Q: What is the target, and where does the nanobody sit on it?

Target sequence: MNRKQAREMYVQNAIATASPVEMASLLLQESIKCMKKAKVSMEGSNRFEQNLHLKRAQQCIMEIVPFLNEKTKEGQSVSIVYRRINAMLVEANVKSDLVLIDEAERMVSSLYQAWQDSRKPQ

Starting nanobody: QVQLVESGGGLVQAGGSLRLSCAASGRTSSILNMGWFRQAPGKERDIVAAIFVRIGLAYYADSVKGRFTISRDNAKNTVYLQMNSLKPEDTAVYYCNAKVYRPGSTSLATSWGQGTQVTVSS

Here is the predicted structure of the unmutated complex.
């Protein structure tokens, strides 16, 4: 199996699983892509595209919250972080604040790594 | 519970097109993701395409990228698979699939349709 086939099987398995971990990871990756596009739009003073990309990033972030189990301490802690990131993106959009988007992206990247670390084999 | 009903399969010549539909009913507000899988005789069920229904993020297997397009109509709770440039190797039973979250749960539920046959003649 070559590297391209292995990556294709990994992505297909991630999409096909019913795991919250796999779904959250895909959403977090998309939100990062949207934040990067928003920064480019902001640097080019394109308010329409800036708003489009930041709203999409927020949608990806908030899509994860309903399937967190807030009956656990981990679920409660993670839910607070997702809601804070959403508020940061709202503020960054209103103020056209590149620094705040960079900060939000770093936090999302940390969340992504935490989800990846939770996928350890049984 | 979520129920899925597929339609649109059939017999078509190579190079032709078909459009599959999958209508969802029941607890549709809890659907995170819908997709299409296919199974040829003697082979495993493989993902074809999937879409996060509320945000429109779509994924495709490499074998269908550029030829197939997944789309949604949220007002009808229906997902479509437009299949263009069909090849004999696309012959399979196509199954609609939904990943459904349950509030307060750490797992996702999976729903499957009954399947619709697509046959591509050379």
């Amino acid at each position: 199996m070559n590297r391209k086939q292995a990556r294709e099987m990994y992505v297909q398995n991630a999409i096909a699983t019913a795991s919250p971990v796999e779904m959250a990871s895909l959403l977090l990756q998309e939100s990062i892509k949207c934040m990067k596009k928003a920064k480019v739009s902001m640097e080019g003073s394109n308010r329409f595209e800036q708003n489009l990309h930041l709203k999409r990033a927020q949608q990806c972030i908030m899509e994860i919250v309903p399937f967190l189990n807030e009956k656990t301490k981990e679920g409660q802690s993670v839910s607070i972080v997702y809601r804070r990131i959403n508020a940061m993106l709202v503020e960054a959009n209103v103020k056209s604040d590149l620094v705040l988007i960079d900060e939000a992206e770093r936090m999302v990247s940390s969340l992504y790594q935490a989800w990846q670390d939770s996928r350890k084999p049984q | 519970q979520v129920q899925l009903v597929e339609s649109g399969g059939g017999l078509v010549q190579a190079g032709g097109s078909l459009r599959l539909s999958c209508a969802a009913s029941g607890r549709t507000s809890s659907i995170l993701n819908m997709g299409w899988f296919r199974q040829a005789p003697g082979k495993e069920r493989d993902i074809v395409a999937a879409i996060f229904v509320r945000i429109g993020l779509a994924y495709y297997a490499d074998s269908v990228k550029g030829r197939f397009t997944i789309s949604r109509d949220n007002a009808k709770n229906t997902v479509y698979l437009q299949m263009n440039s069909l090849k004999p190797e696309d012959t399979a039973v196509y199954y609609c699939n939904a990943k459904v979250y349950r509030p307060g749960s750490t797992s996702l539920a999976t729903s499957w349709g009954q399947g619709t046959q697509v046959t591509v003649s050379s």

A: The target is FliS, a flagellar export chaperone from Domibacillus. The site is mostly helical, with hydrophobic residues such as I15, M23, L26 and F67 near charged E30, R56 and E63. All structures and binding outcomes here are computed, not measured. Numbering is sequential along each chain, with no antibody scheme. Each candidate is compared with the reference, the best design so far.

Q: Does the candidate with F52Y and L57M exceed, match or fall short of the starting design?

A: It falls short in predicted binding, with no reliable pose. In CDR2, F52 lies against the target's M23, L26 and L27, and L57 against its E30. Tyrosine may push a hydroxyl into that greasy patch, but the more flexible methionine could also be responsible.

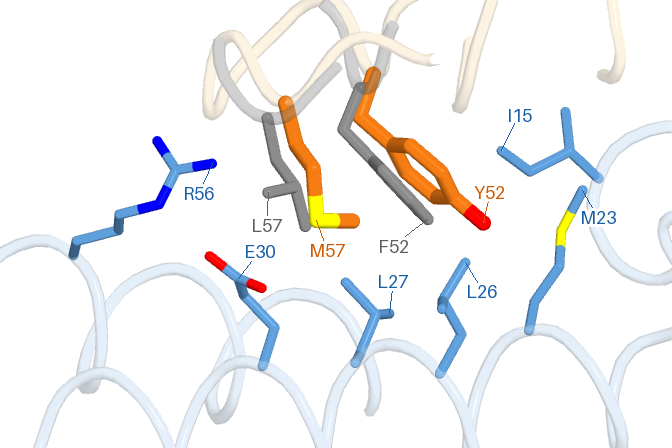
F52Y and L57M near target M23, L26, L27 and E30, with old side chains gray, new ones orange and target residues blue. Only one of the repeated predictions is pictured each time, with dashes for its possible hydrogen bonds; the description keeps to bonds found in a majority of the models.

Q: True or false: with I55P, Y59W and S107G, the nanobody binds less well.

A: True, it is predicted to bind far less well and cannot be placed confidently. I55 touches the target's Q59 and makes a backbone hydrogen bond to its R56. Y59 covers target I15 and L26, while S107 only grazes target P20. Proline could distort CDR2, or tryptophan crowd its neighbors.

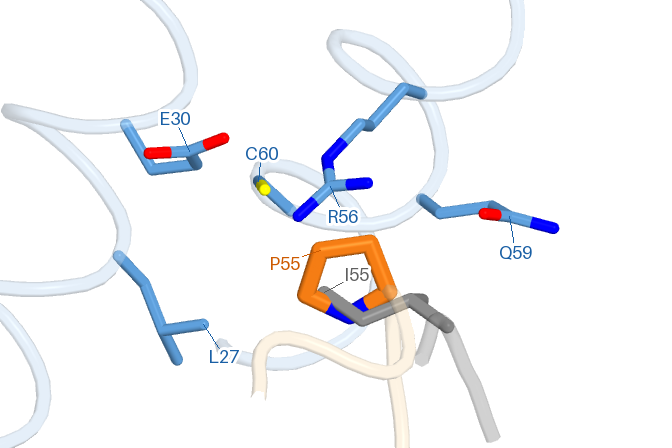
I55P beside target R56, Q59 and C60.

Q: Should F52L with Y59T be considered a downgrade?

A: Yes, a large predicted downgrade, without a dependable pose. Both edits replace aromatic rings with smaller side chains, probably leaving the target's I15, M23, L26 and L27 poorly covered.

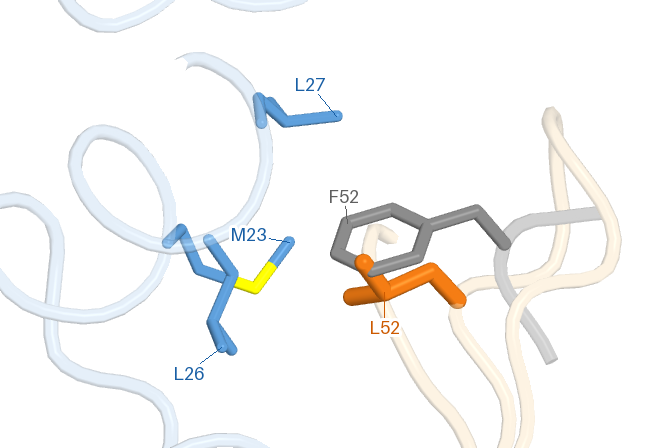
F52L beside target M23, L26 and L27.

Q: If we make K99L and Y101Q, do we lose affinity?

A: No, predicted affinity rises, and this becomes the reference. In CDR3, position 99 trades the target's A18 for its A16 and F67. Q101 keeps target P66 but gives up F67, which the binder's F52 now reaches as the pose shifts. Leucine may suit this nonpolar surface, though neither edit is tested alone.

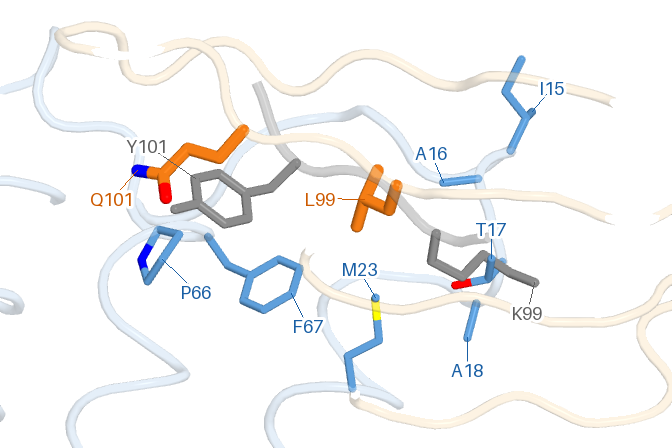
K99L and Y101Q near target A16, A18, P66 and F67.

Q: Which direction does binding move with R54K, Y59F and T110P?

A: Downward, in the prediction. R54's salt bridge to the target's E63 disappears, with lysine only brushing it. F59 sits more closely against target E22, M23 and L26 than tyrosine does, and position 110 grazes target A16 either way. The lost bridge may outweigh the added packing.

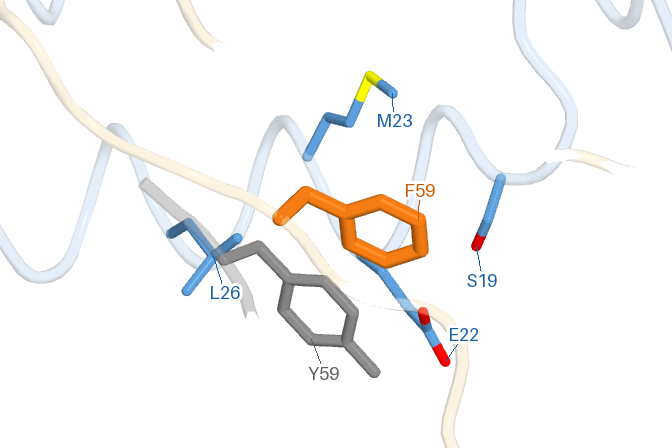
Y59F beside target E22, M23 and L26.

Q: How does the candidate with L32I, G35E and T106M compare with the reference?

A: It falls far short in modelled binding, and its placement is uncertain. In the reference, L32 meets the target's P66 and F67, T106 meets its E70, and G35 skims its T17. A charged side chain where glycine has none could be hard to accommodate, though the other edits may contribute.

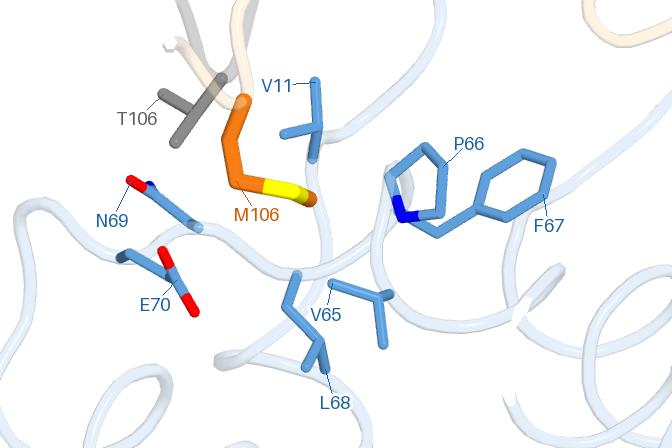
T106M near target L68, N69 and E70.

Q: True or false: L32I, N33I and L99K weaken binding.

A: False, predicted binding is about the same, and the reference stays. In a shifted pose, I32 keeps the target's F67 and trades P66 for M23. Position 33 exchanges a hydrogen bond to target T17 for contact with M23. K99 leaves target F67, touches A18 and hydrogen-bonds to the backbone of A16. Gains and losses appear to cancel.

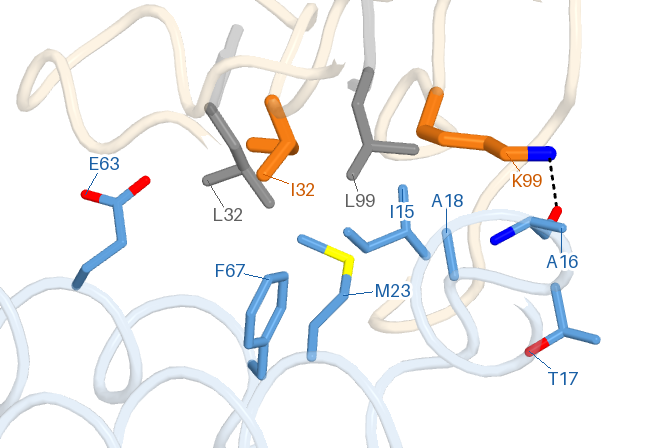
L99K and L32I near target A16, A18, M23 and F67.

Q: Would N33L, L99K and S105T count as a downgrade?

A: No, a large predicted upgrade, and the new reference. In CDR1, L33 rests against the target's M23 in place of asparagine's bond to T17. K99 returns to target A18, and position 105 has no steady contact before or after. The pose shifts, bringing framework I47 onto target I15 and A16, and R54 more snugly against target E63.

The previous candidate also has K99 and a hydrophobic residue 33, so those features alone seem insufficient. Leucine's shape at 33, the retained L32 or T105 could make the difference.

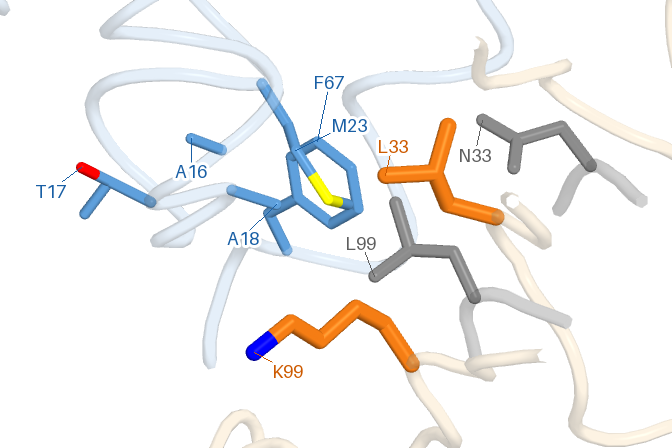
L99K and N33L near target T17, A18 and M23.

Q: Do R54Y, I55D and Y59S cost us affinity?

A: Yes, predicted affinity falls sharply, and no trustworthy pose emerges. Tyrosine cannot keep R54's salt bridge to the target's E63. Aspartate puts a negative charge where I55 nestles against target Q59, C60 and E63. Serine is probably too small to replace Y59 over target V11, I15 and L26.

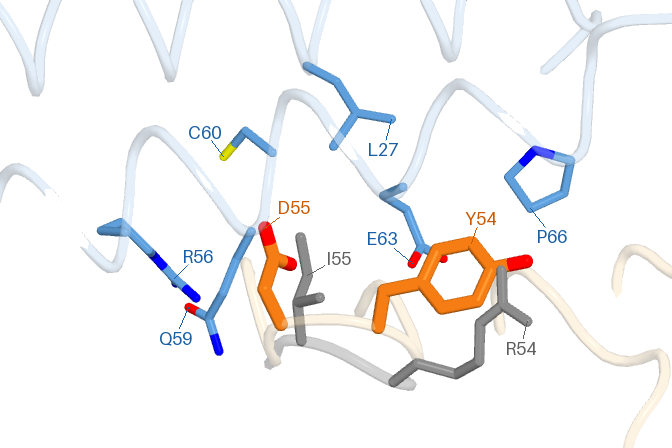
I55D and R54Y, laid onto the earlier design's pose, near target Q59, C60 and E63.

Q: Which way does binding go with R54K, I55W and L108R?

A: Steeply downward in the prediction, with no convincing pose. Lysine keeps the charge at 54 but lacks arginine's broad hydrogen-bonding tip for the target's E63. Tryptophan may overfill I55's space, and arginine puts a charge where L108 meets the target's nonpolar P20.

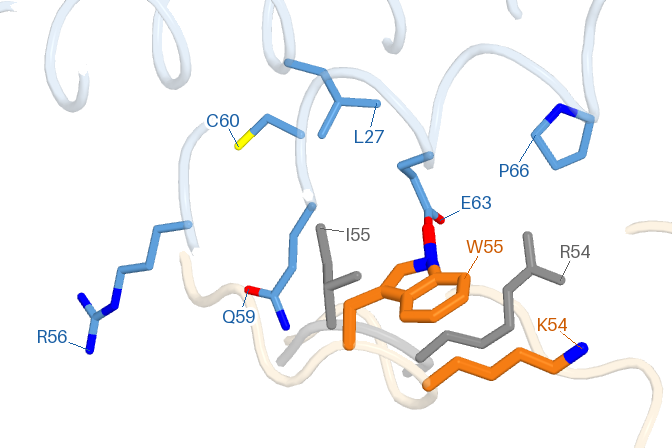
I55W and R54K near target R56, Q59, C60 and E63.

Q: Do R54M and Q101H retain, exceed or fall short of the reference's binding?

A: They are predicted to fall far short, leaving the pose unresolved. Methionine cannot form the salt bridge with target E63, and histidine may not reproduce Q101's hydrogen bond to the backbone of target P66. Every replacement of R54 so far accompanies a decline, though always alongside other edits.

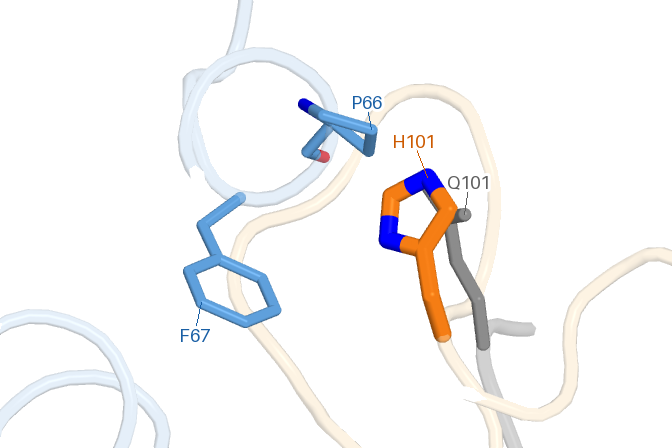
Q101H beside target P66 and F67.

Q: True or false: with V53P, T106S and L108I, binding suffers.

A: False, it is predicted to improve, and this becomes the reference. Position 53 has no steady target contact either way. S106 keeps the target's N69 but releases F67 and L68, while I108 preserves the contact with target P20. These contacts do not explain the gain, although proline might stiffen CDR2 in a useful shape.

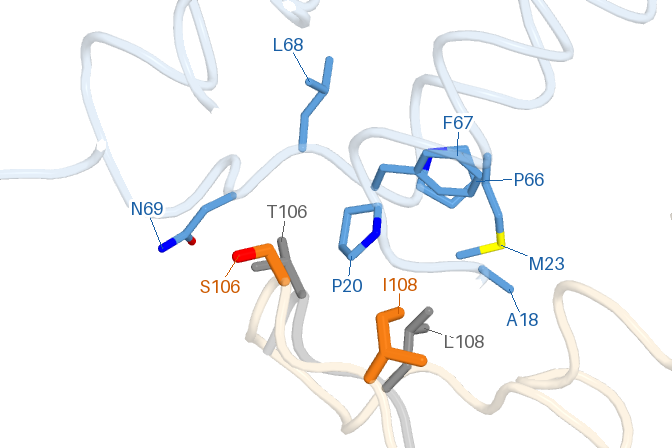
T106S and L108I near target P20, F67, L68 and N69.

Q: Is the candidate with L57V and G104K a step down?

A: Yes, a predicted step down. V57 still meets the target's E30 and R56, as leucine does. However, G104's backbone hydrogen bond to target K71 dwindles to a glancing touch, and the binder's A61 leaves target Q12. Glycine's flexibility may permit that bond, and the two lysines may repel.

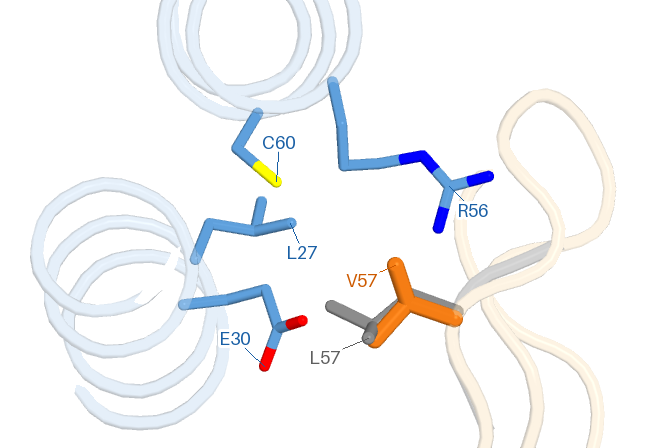
L57V beside target E30 and R56.

Q: If we make L32N and G56D, does affinity drop?

A: No, predicted affinity is roughly kept, and the reference is unchanged. N32 touches the target's M23 and F67 just as leucine does, suggesting some tolerance for polarity. The binder's D56 gains a backbone hydrogen bond to target R56, which glycine only brushes, without a net benefit.

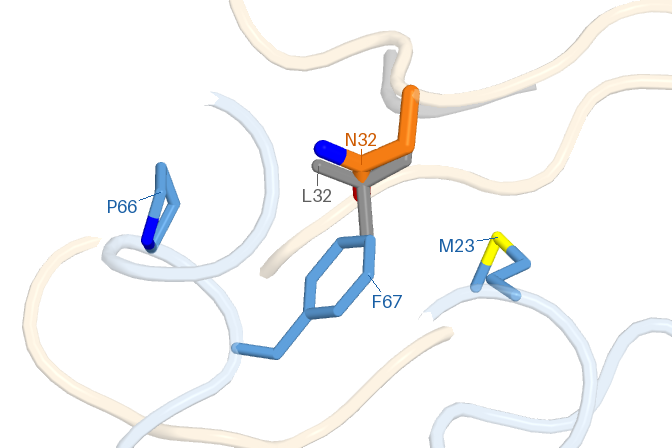
L32N beside target M23, P66 and F67.

Q: Where does binding move with L33V, I55E and G56W?

A: Far downward in the prediction, with no credible pose. Valine may not reach the target's M23 as L33 does. Glutamate puts a negative charge where I55 touches target E63, and tryptophan adds bulk beside target R56. Any of these could contribute.

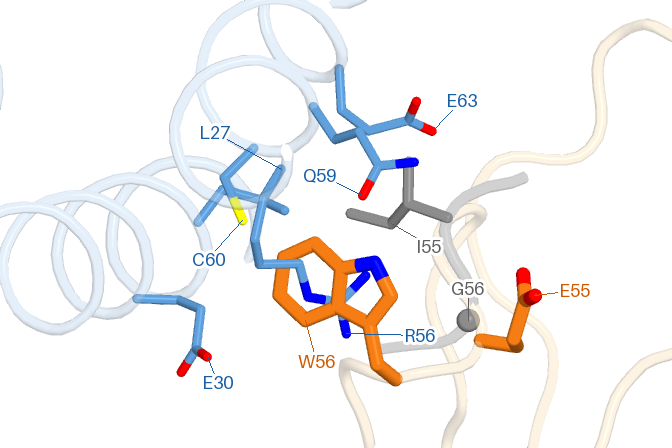
I55E and G56W, laid onto the earlier design's pose, near target R56, Q59 and E63.

Q: Which design is best overall?

A: The one carrying N33L, V53P, Y101Q, S105T, T106S and L108I, with K99 restored. It is predicted to bind far better than the start, with a confidently modelled interface.

Final sequence: QVQLVESGGGLVQAGGSLRLSCAASGRTSSILLMGWFRQAPGKERDIVAAIFPRIGLAYYADSVKGRFTISRDNAKNTVYLQMNSLKPEDTAVYYCNAKVQRPGTSSIATSWGQGTQVTVSS

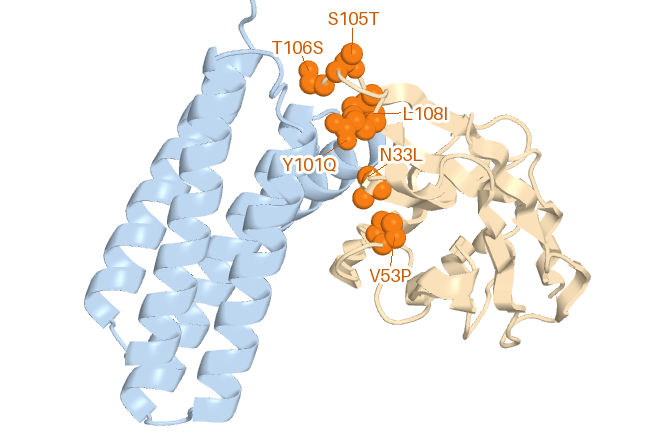
The whole final complex, with the target pale blue, the binder pale orange and side chains that differ from the start as orange spheres.

Q: What does this target want from a binder?

A: The predictions favor hydrophobic cover of its helices: leucine at binder position 33 for target M23, phenylalanine at 52 for M23 and L27, tyrosine at 59 for V11, I15 and L26, and isoleucine at 47 for I15 and A16. Aliphatic residues also suit position 55 against target C60, 57 against E30 and R56, and 108 against P20.

The favored polar links join binder R54 to target E63, binder Q101 to the backbone of target P66, and the backbone of binder G104 to target K71. Positions 32 and 99 appear more forgiving.

The predictions argue against replacing R54, shrinking the aromatics at 52 and 59, or putting an acid, proline or tryptophan at 55. Since every candidate combines edits, these preferences for individual positions remain inferences.